Replacements in a minibinder against a GAF domain-containing protein

The target was a GAF domain-containing protein from unclassified Acidobacteriota, possibly represented by just one domain.

Target sequence: MADGTTTSPAVEIARVVDEVNKGGRAMSDDDLTRIVQELSKLFSVKQDEVALLQLSENGAILSFLYPVKLRKIGSIPMTTTNSLAVRTARDKRPEMINNFPAQKHPTVFESVALDPKVQEKHPIQKILSAPLILDGKPVGVVQISRKGKSPTTAGNDFTIRDLTTLVTTAGVLAKGLRKQVG

Starting binder, the first reference: MSSEDEKILAIYIEALWESDSPGFFDFEEFYNYVMNYGGLTEESFERFLEKLKEVDPESYKEFKEKFEKFLKSQ

The two are predicted to dock like this:
Amino acid sequence: MADGTTTSPAVEIARVVDEVNKGGRAMSDDDLTRIVQELSKLFSVKQDEVALLQLSENGAILSFLYPVKLRKIGSIPMTTTNSLAVRTARDKRPEMINNFPAQKHPTVFESVALDPKVQEKHPIQKILSAPLILDGKPVGVVQISRKGKSPTTAGNDFTIRDLTTLVTTAGVLAKGLRKQVG
Amino acid sequence: MSSEDEKILAIYIEALWESDSPGFFDFEEFYNYVMNYGGLTEESFERFLEKLKEVDPESYKEFKEKFEKFLKSQ
């Protein structure tokens, strides 16, 4: 095992946030990628199973900081119904959902599952969603998911320990959004 | 642009996040989801397509073609 080069993902996330704050700046795409890489390690998920969303200054919209390709398409108004991210920011309540399709979109999921060409689809089967809280106010949402064509192929259920870890990590992440333009 | 267009776009963005890659390559399933779950109209869907042209032109070309075929099949 290599000495002196291995740090825990939680420590590395804190380092990135500290660097951003010491620089008095917004997170760059490189900073976001580093954070997502460490989140993926922390929860044993893929990078495309991590989302980081920012709540606008006026509180009206959520925008994806990551994945980056979603950032350019648009934003999610806080008036959107049936959105987990909106609910998380509005209620400031972390959630763990291990049967996500059954709770969110049972009809749509059933329709998609029968098409042979969409067998390679990997919808979210399980998700953790936590608010990013800065000075008592929501500033964003972090989501960790496990995607797969079925609950079994998506891997293990998230646990209460996973949710607690995400809540602790979200507290650190929120500090990194202090200068983020939103 | 109306709030209806923004609702459809929000549904589209979250569907991309919730599915691997563009998980709604099946146009009919996405259209039916939007129309039944979102409670929106064909006119609002057409306005959504014009917005999609601005923000995701590759998807726009695909959806526009499929939408036109769908309308002819009615």

All structures and binding effects here were computed, and none was measured.

The takeaway for E18L, in the binder's first helix, was weaker predicted binding. Leucine traded a charge for a hydrophobic side chain, but neither design could be placed reliably on the target, so contacts offered no explanation.

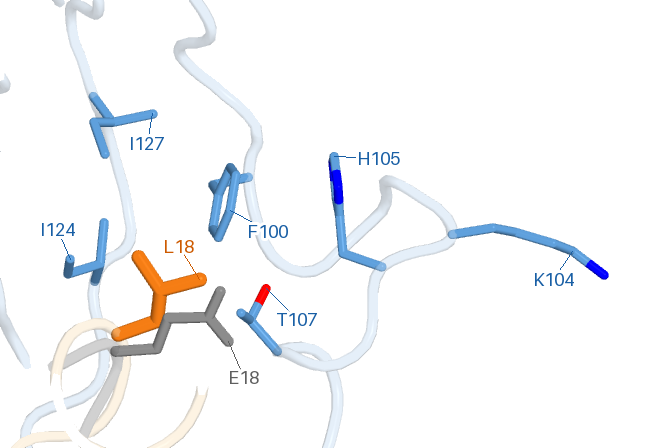
E18L near target F100, K104 and I124, with the old side chain gray, the new one orange and target residues blue. The close-ups each come from a single predicted structure, whose polar contacts are dashed; a bond that most other predictions lack is treated as absent in the text.

Variant K7Y, also in the first helix, was predicted to bind about as well as the reference. With an aromatic ring in place of lysine, the binding mode remained unresolved.

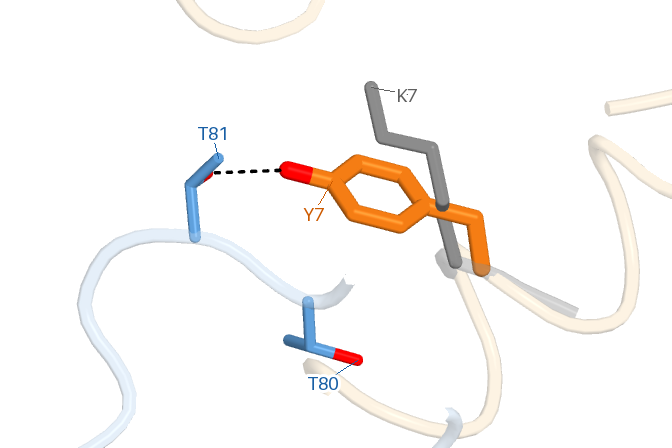
K7Y with target T80 and T81.

Per the model, A10G in the first helix together with G38Y in a loop moved binding downward. Glycine can destabilize a helix, but there was no dependable placement to interpret.

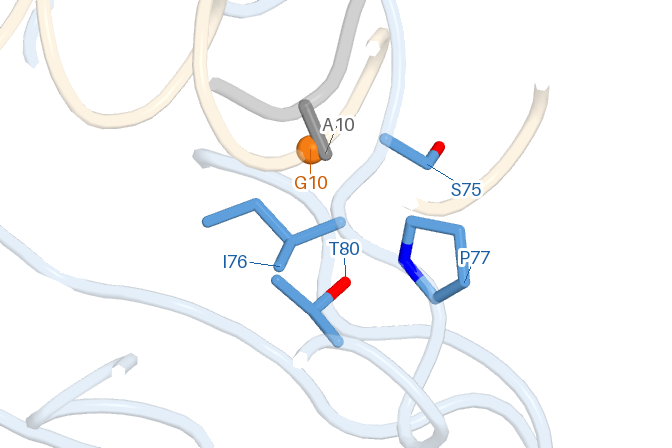
A10G with target S75, I76, P77 and T80.

G38Y alone kept the reference's predicted strength, its tyrosine only grazing target T81. This suggested that the preceding loss involved A10G, at least in that background.

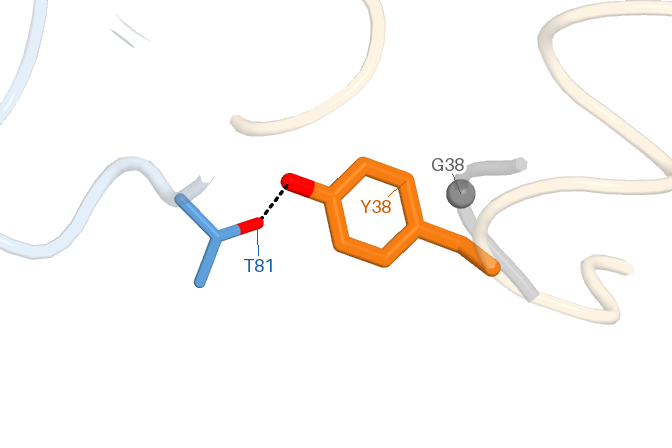
G38Y with target T81.

For E18R, predicted binding deteriorated. Reversing the charge left the placement uncertain, and like leucine, arginine fell short of glutamate for no visible reason.

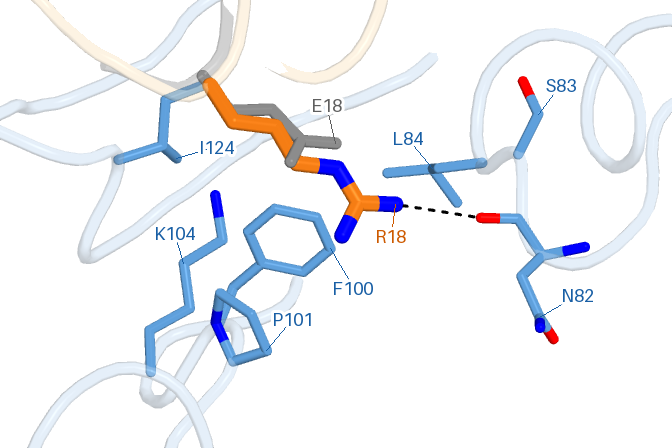
E18R with target F100, K104 and I124.

Variant Y37E, in the second helix, behaved as an improved binder in the model. The tyrosine had no reliable position on the target, whereas glutamate lay against target T81 and hydrogen-bonded to its side chain and backbone. A carboxylate accepts bonds from hydroxyls and backbone amides, which probably helped anchor the binder on this loop. Y37E became the reference.

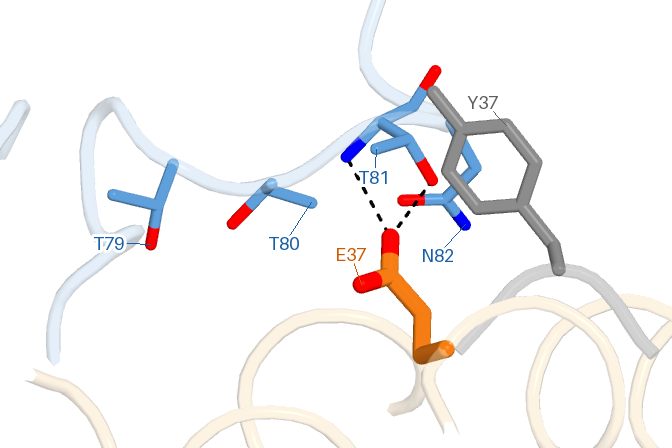
Y37E with target T79 to N82, the old binder laid onto the new pose.

With A10M and W17H, both in the first helix, modelled binding fell sharply and the binder lost its defined placement. Binder A10 had touched target I76. Binder W17 had nestled among target V50, A51, F64, P67, L70 and I124, hydrogen-bonding to Q143 and, through backbone, to K147. The smaller, more polar histidine plausibly filled this pocket poorly, though methionine might also have crowded the interface.

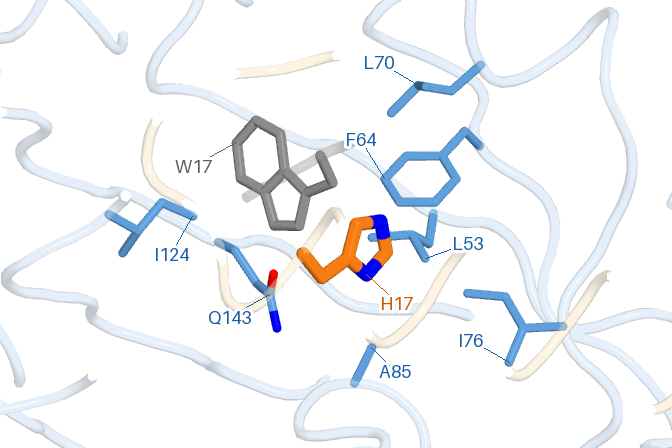
W17H overlaid on the reference pose, with target F64, L70, I124 and Q143.

The variant with E29D in the second helix and D56L in a loop lost much of the reference's predicted strength. Binder E29 had formed a salt bridge with target K104, and binder D56 had rested against target I73. Aspartate may have been too short for the bridge, but no clear binding mode survived, and the two effects could not be separated.

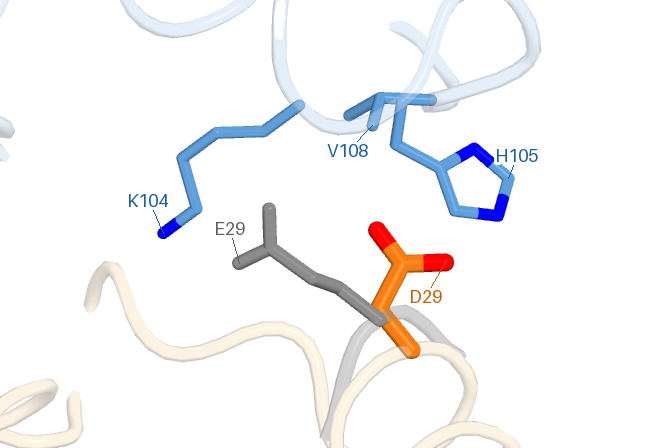
E29D overlaid on the reference pose, with target K104, H105 and V108.

After E28D and N32E, in the second helix, predicted binding held steady. Neither position made lasting contact with the target before or after, which probably explained the tolerance. The reference was unchanged.

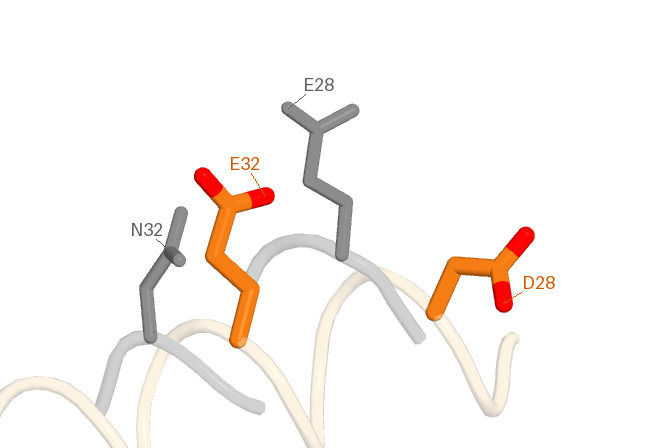
E28D and N32E, with the old binder laid onto the new pose and no target residue close enough to draw.

The A10F and I13N variant, altered in the first helix, was predicted to be a severely compromised binder and had no settled placement. Binder A10 had met target I76, and binder I13 had covered target F64, I73, G74 and S75. A bulky ring in a tight space or a polar amide on a hydrophobic patch could each have been responsible.

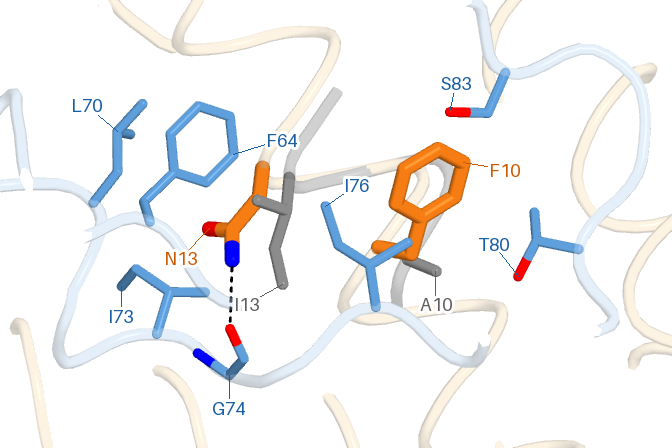
A10F and I13N with target F64, L70, I73 and I76.

Per the model, A10G combined with Y33E in the second helix moved binding upward. Where alanine had pressed against target I76, glycine only brushed S75, I76 and P77. Binder Y33 had leaned on target N82 and K104, while glutamate formed a salt bridge with that lysine. Binder K7 also gained contact with target T79. Charge pairing was a plausible benefit, particularly as A10G had accompanied a loss earlier, but Y33E was never tested alone. Both replacements entered the reference.

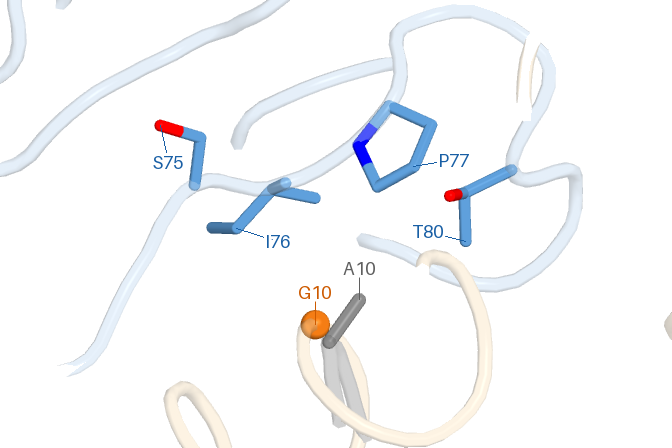
A10G with target S75, I76, P77 and T80.

K7Y, tried on this reference, lost predicted strength. Lysine had lain along target P77 and T79. Tyrosine kept the P77 contact and hydrogen-bonded to T79, while binder S2 lost touch with P77. The new bond did not translate into a gain, and the earlier neutral result suggested that the cost depended on the background.

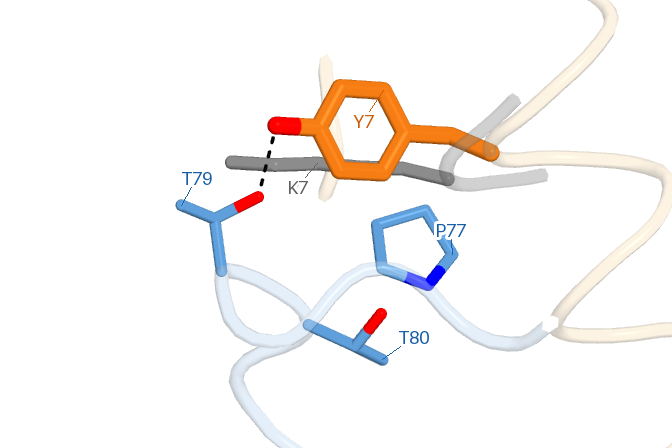
K7Y with target P77, T79 and T80.

The takeaway for K7R with E18M was poorer predicted binding. Arginine lost target T79 and only skimmed P77. Methionine kept glutamate's contacts with target F100 and I124, including the backbone-to-backbone hydrogen bond to I124, and added K104. Elsewhere, binder W17 gained target L70 but lost its K147 bond, and binder E33 bonded to target N82. Removing a negative charge near K104 might have hurt, but neither replacement was isolated.

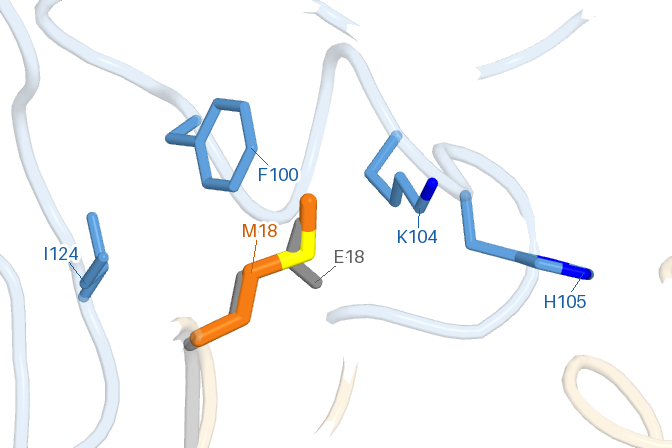
E18M with target F100, K104, H105 and I124.

Variant I13V behaved as a stronger binder in the model. Valine kept target F64, I73 and G74 and exchanged S75 for L70 as the binder shifted. Binder W17 also reached L70, while binder D20 met target K121 and hydrogen-bonded to the H122 backbone. The binder's S2, K7 and W17 gave up their links to target P77, T79 and K147, respectively. A smaller but still hydrophobic side chain seemed to let the helix seat better. I13V was carried forward.

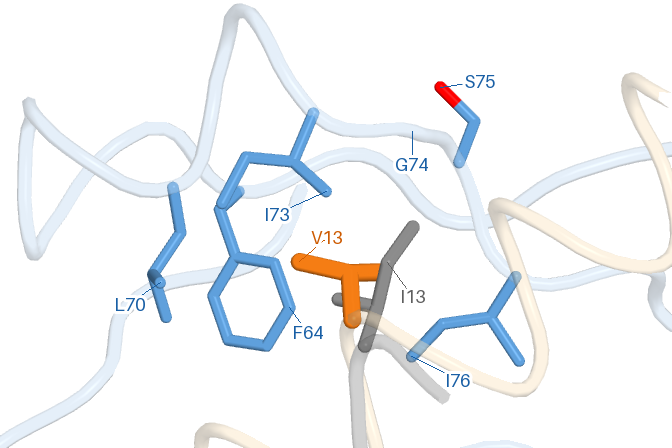
I13V with target F64, L70, I73 and G74.

With S21T, in the loop after the first helix, computed binding dropped steeply. Serine had just reached target K121, whereas threonine made no persistent contact, and binder V55 lost target K72. These small changes did not account for so large a loss, though the branched threonine might have disturbed the loop.

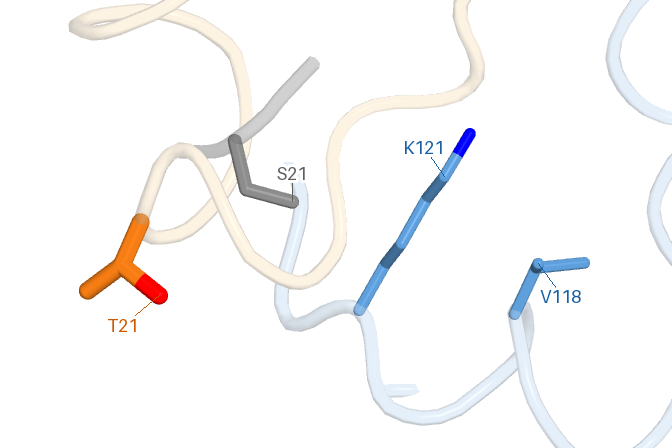
S21T with target V118 and K121.

The S21P and E29N variant was predicted to bind far more weakly than the reference. Proline met target D48 instead of K121, and asparagine lay against target H105, giving up the K104 salt bridge. The binder shifted. Its K7, L9 and W17 gained contacts, but W17 lost target L70, F24 lost target P123, and E33 lost its bond to the target T81 backbone. Either the stiffened loop or the missing charge could have contributed.

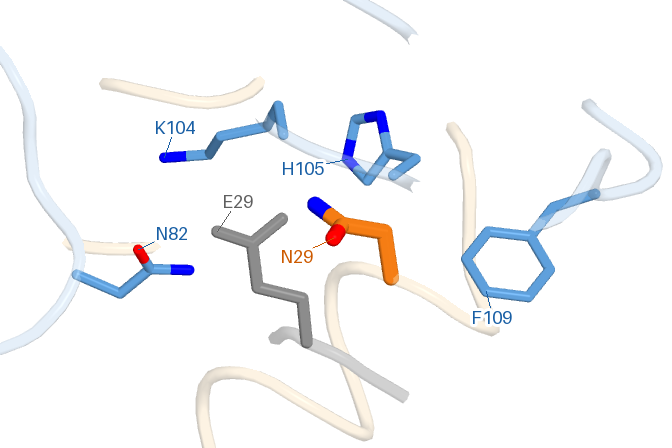
E29N with target N82, K104, H105 and F109.

For E14A in the first helix with D26V in a loop, predicted binding deteriorated greatly and the placement became uncertain. Binder E14 had contacted target I76 and hydrogen-bonded to S83, which alanine's side chain cannot do. Binder D26 had only grazed target H105, so E14A seemed the likelier cause, though this was untested.

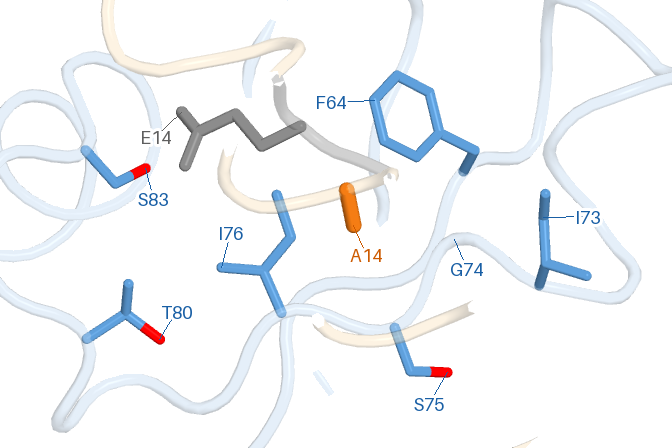
E14A with target I76, T80 and S83.

Variant L16V with E37K behaved as a much weaker binder in the model. In the first helix, valine scarcely reached target L70, which leucine had contacted well. Binder E37 had by then settled against target P77 and T79, hydrogen-bonding to T79 and the T80 backbone. Lysine, which cannot accept such bonds, held no contact, and binder V55 lost target K72. Both replacements may have contributed.

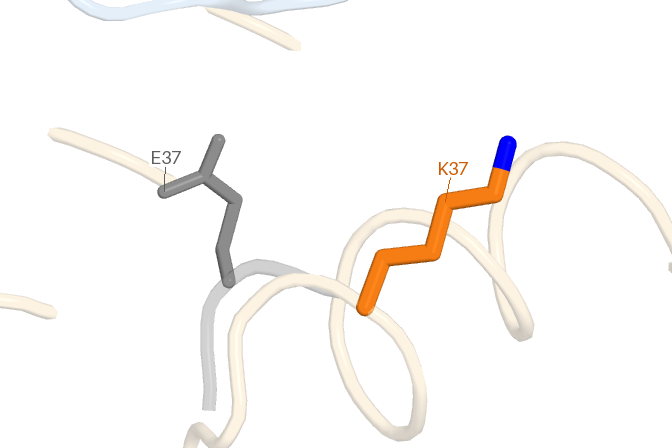
E37K, with the old binder laid onto the new pose and no target residue close enough to draw.

The best design overall carried A10G, I13V, Y33E and Y37E. It was predicted to bind far better than the start, with a well-defined interface.

Final sequence: MSSEDEKILGIYVEALWESDSPGFFDFEEFYNEVMNEGGLTEESFERFLEKLKEVDPESYKEFKEKFEKFLKSQ

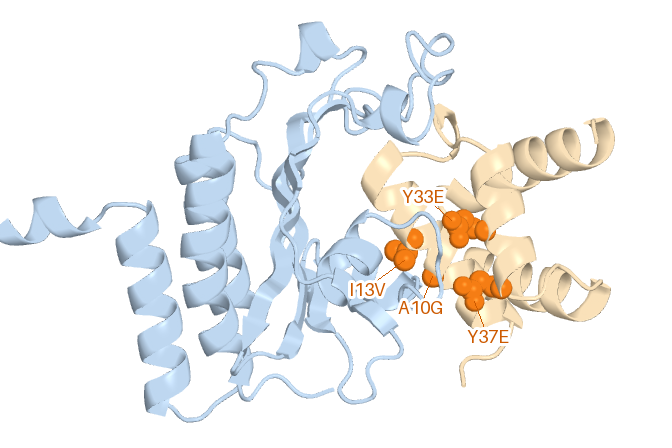
The final complex, with the target pale blue, the binder pale orange and side chains differing from the start as orange spheres.

The predictions favored a hydrophobic center on the binder's first helix. A large aromatic, W17, filled the target's pocket around F64, L70 and I124 and bonded to Q143. Beside it, a compact V13 and a longer L16 met target L70, while binder Y12 and V55 covered target I73.

Around that center, the predictions favored acidic binder residues. E14 bonded to target S83, E33 to target T81 and N82 in the final structure, and E37 to target T79 and T80. Binder D20 and E29 formed salt bridges with target K147 and K104, respectively. Binder E18 met target F100 and paired its backbone with I124, and no variant replacing it matched its reference.

The predictions also favored keeping binder K7 and S21, while positions 28 and 32 tolerated the changes tried. Bulk at binder position 10, polar residues at 13 or 17, a shorter side chain at 16, and shortening or removing the acids at 14, 29 or 37 appeared worth avoiding, though those cautions all came from paired replacements.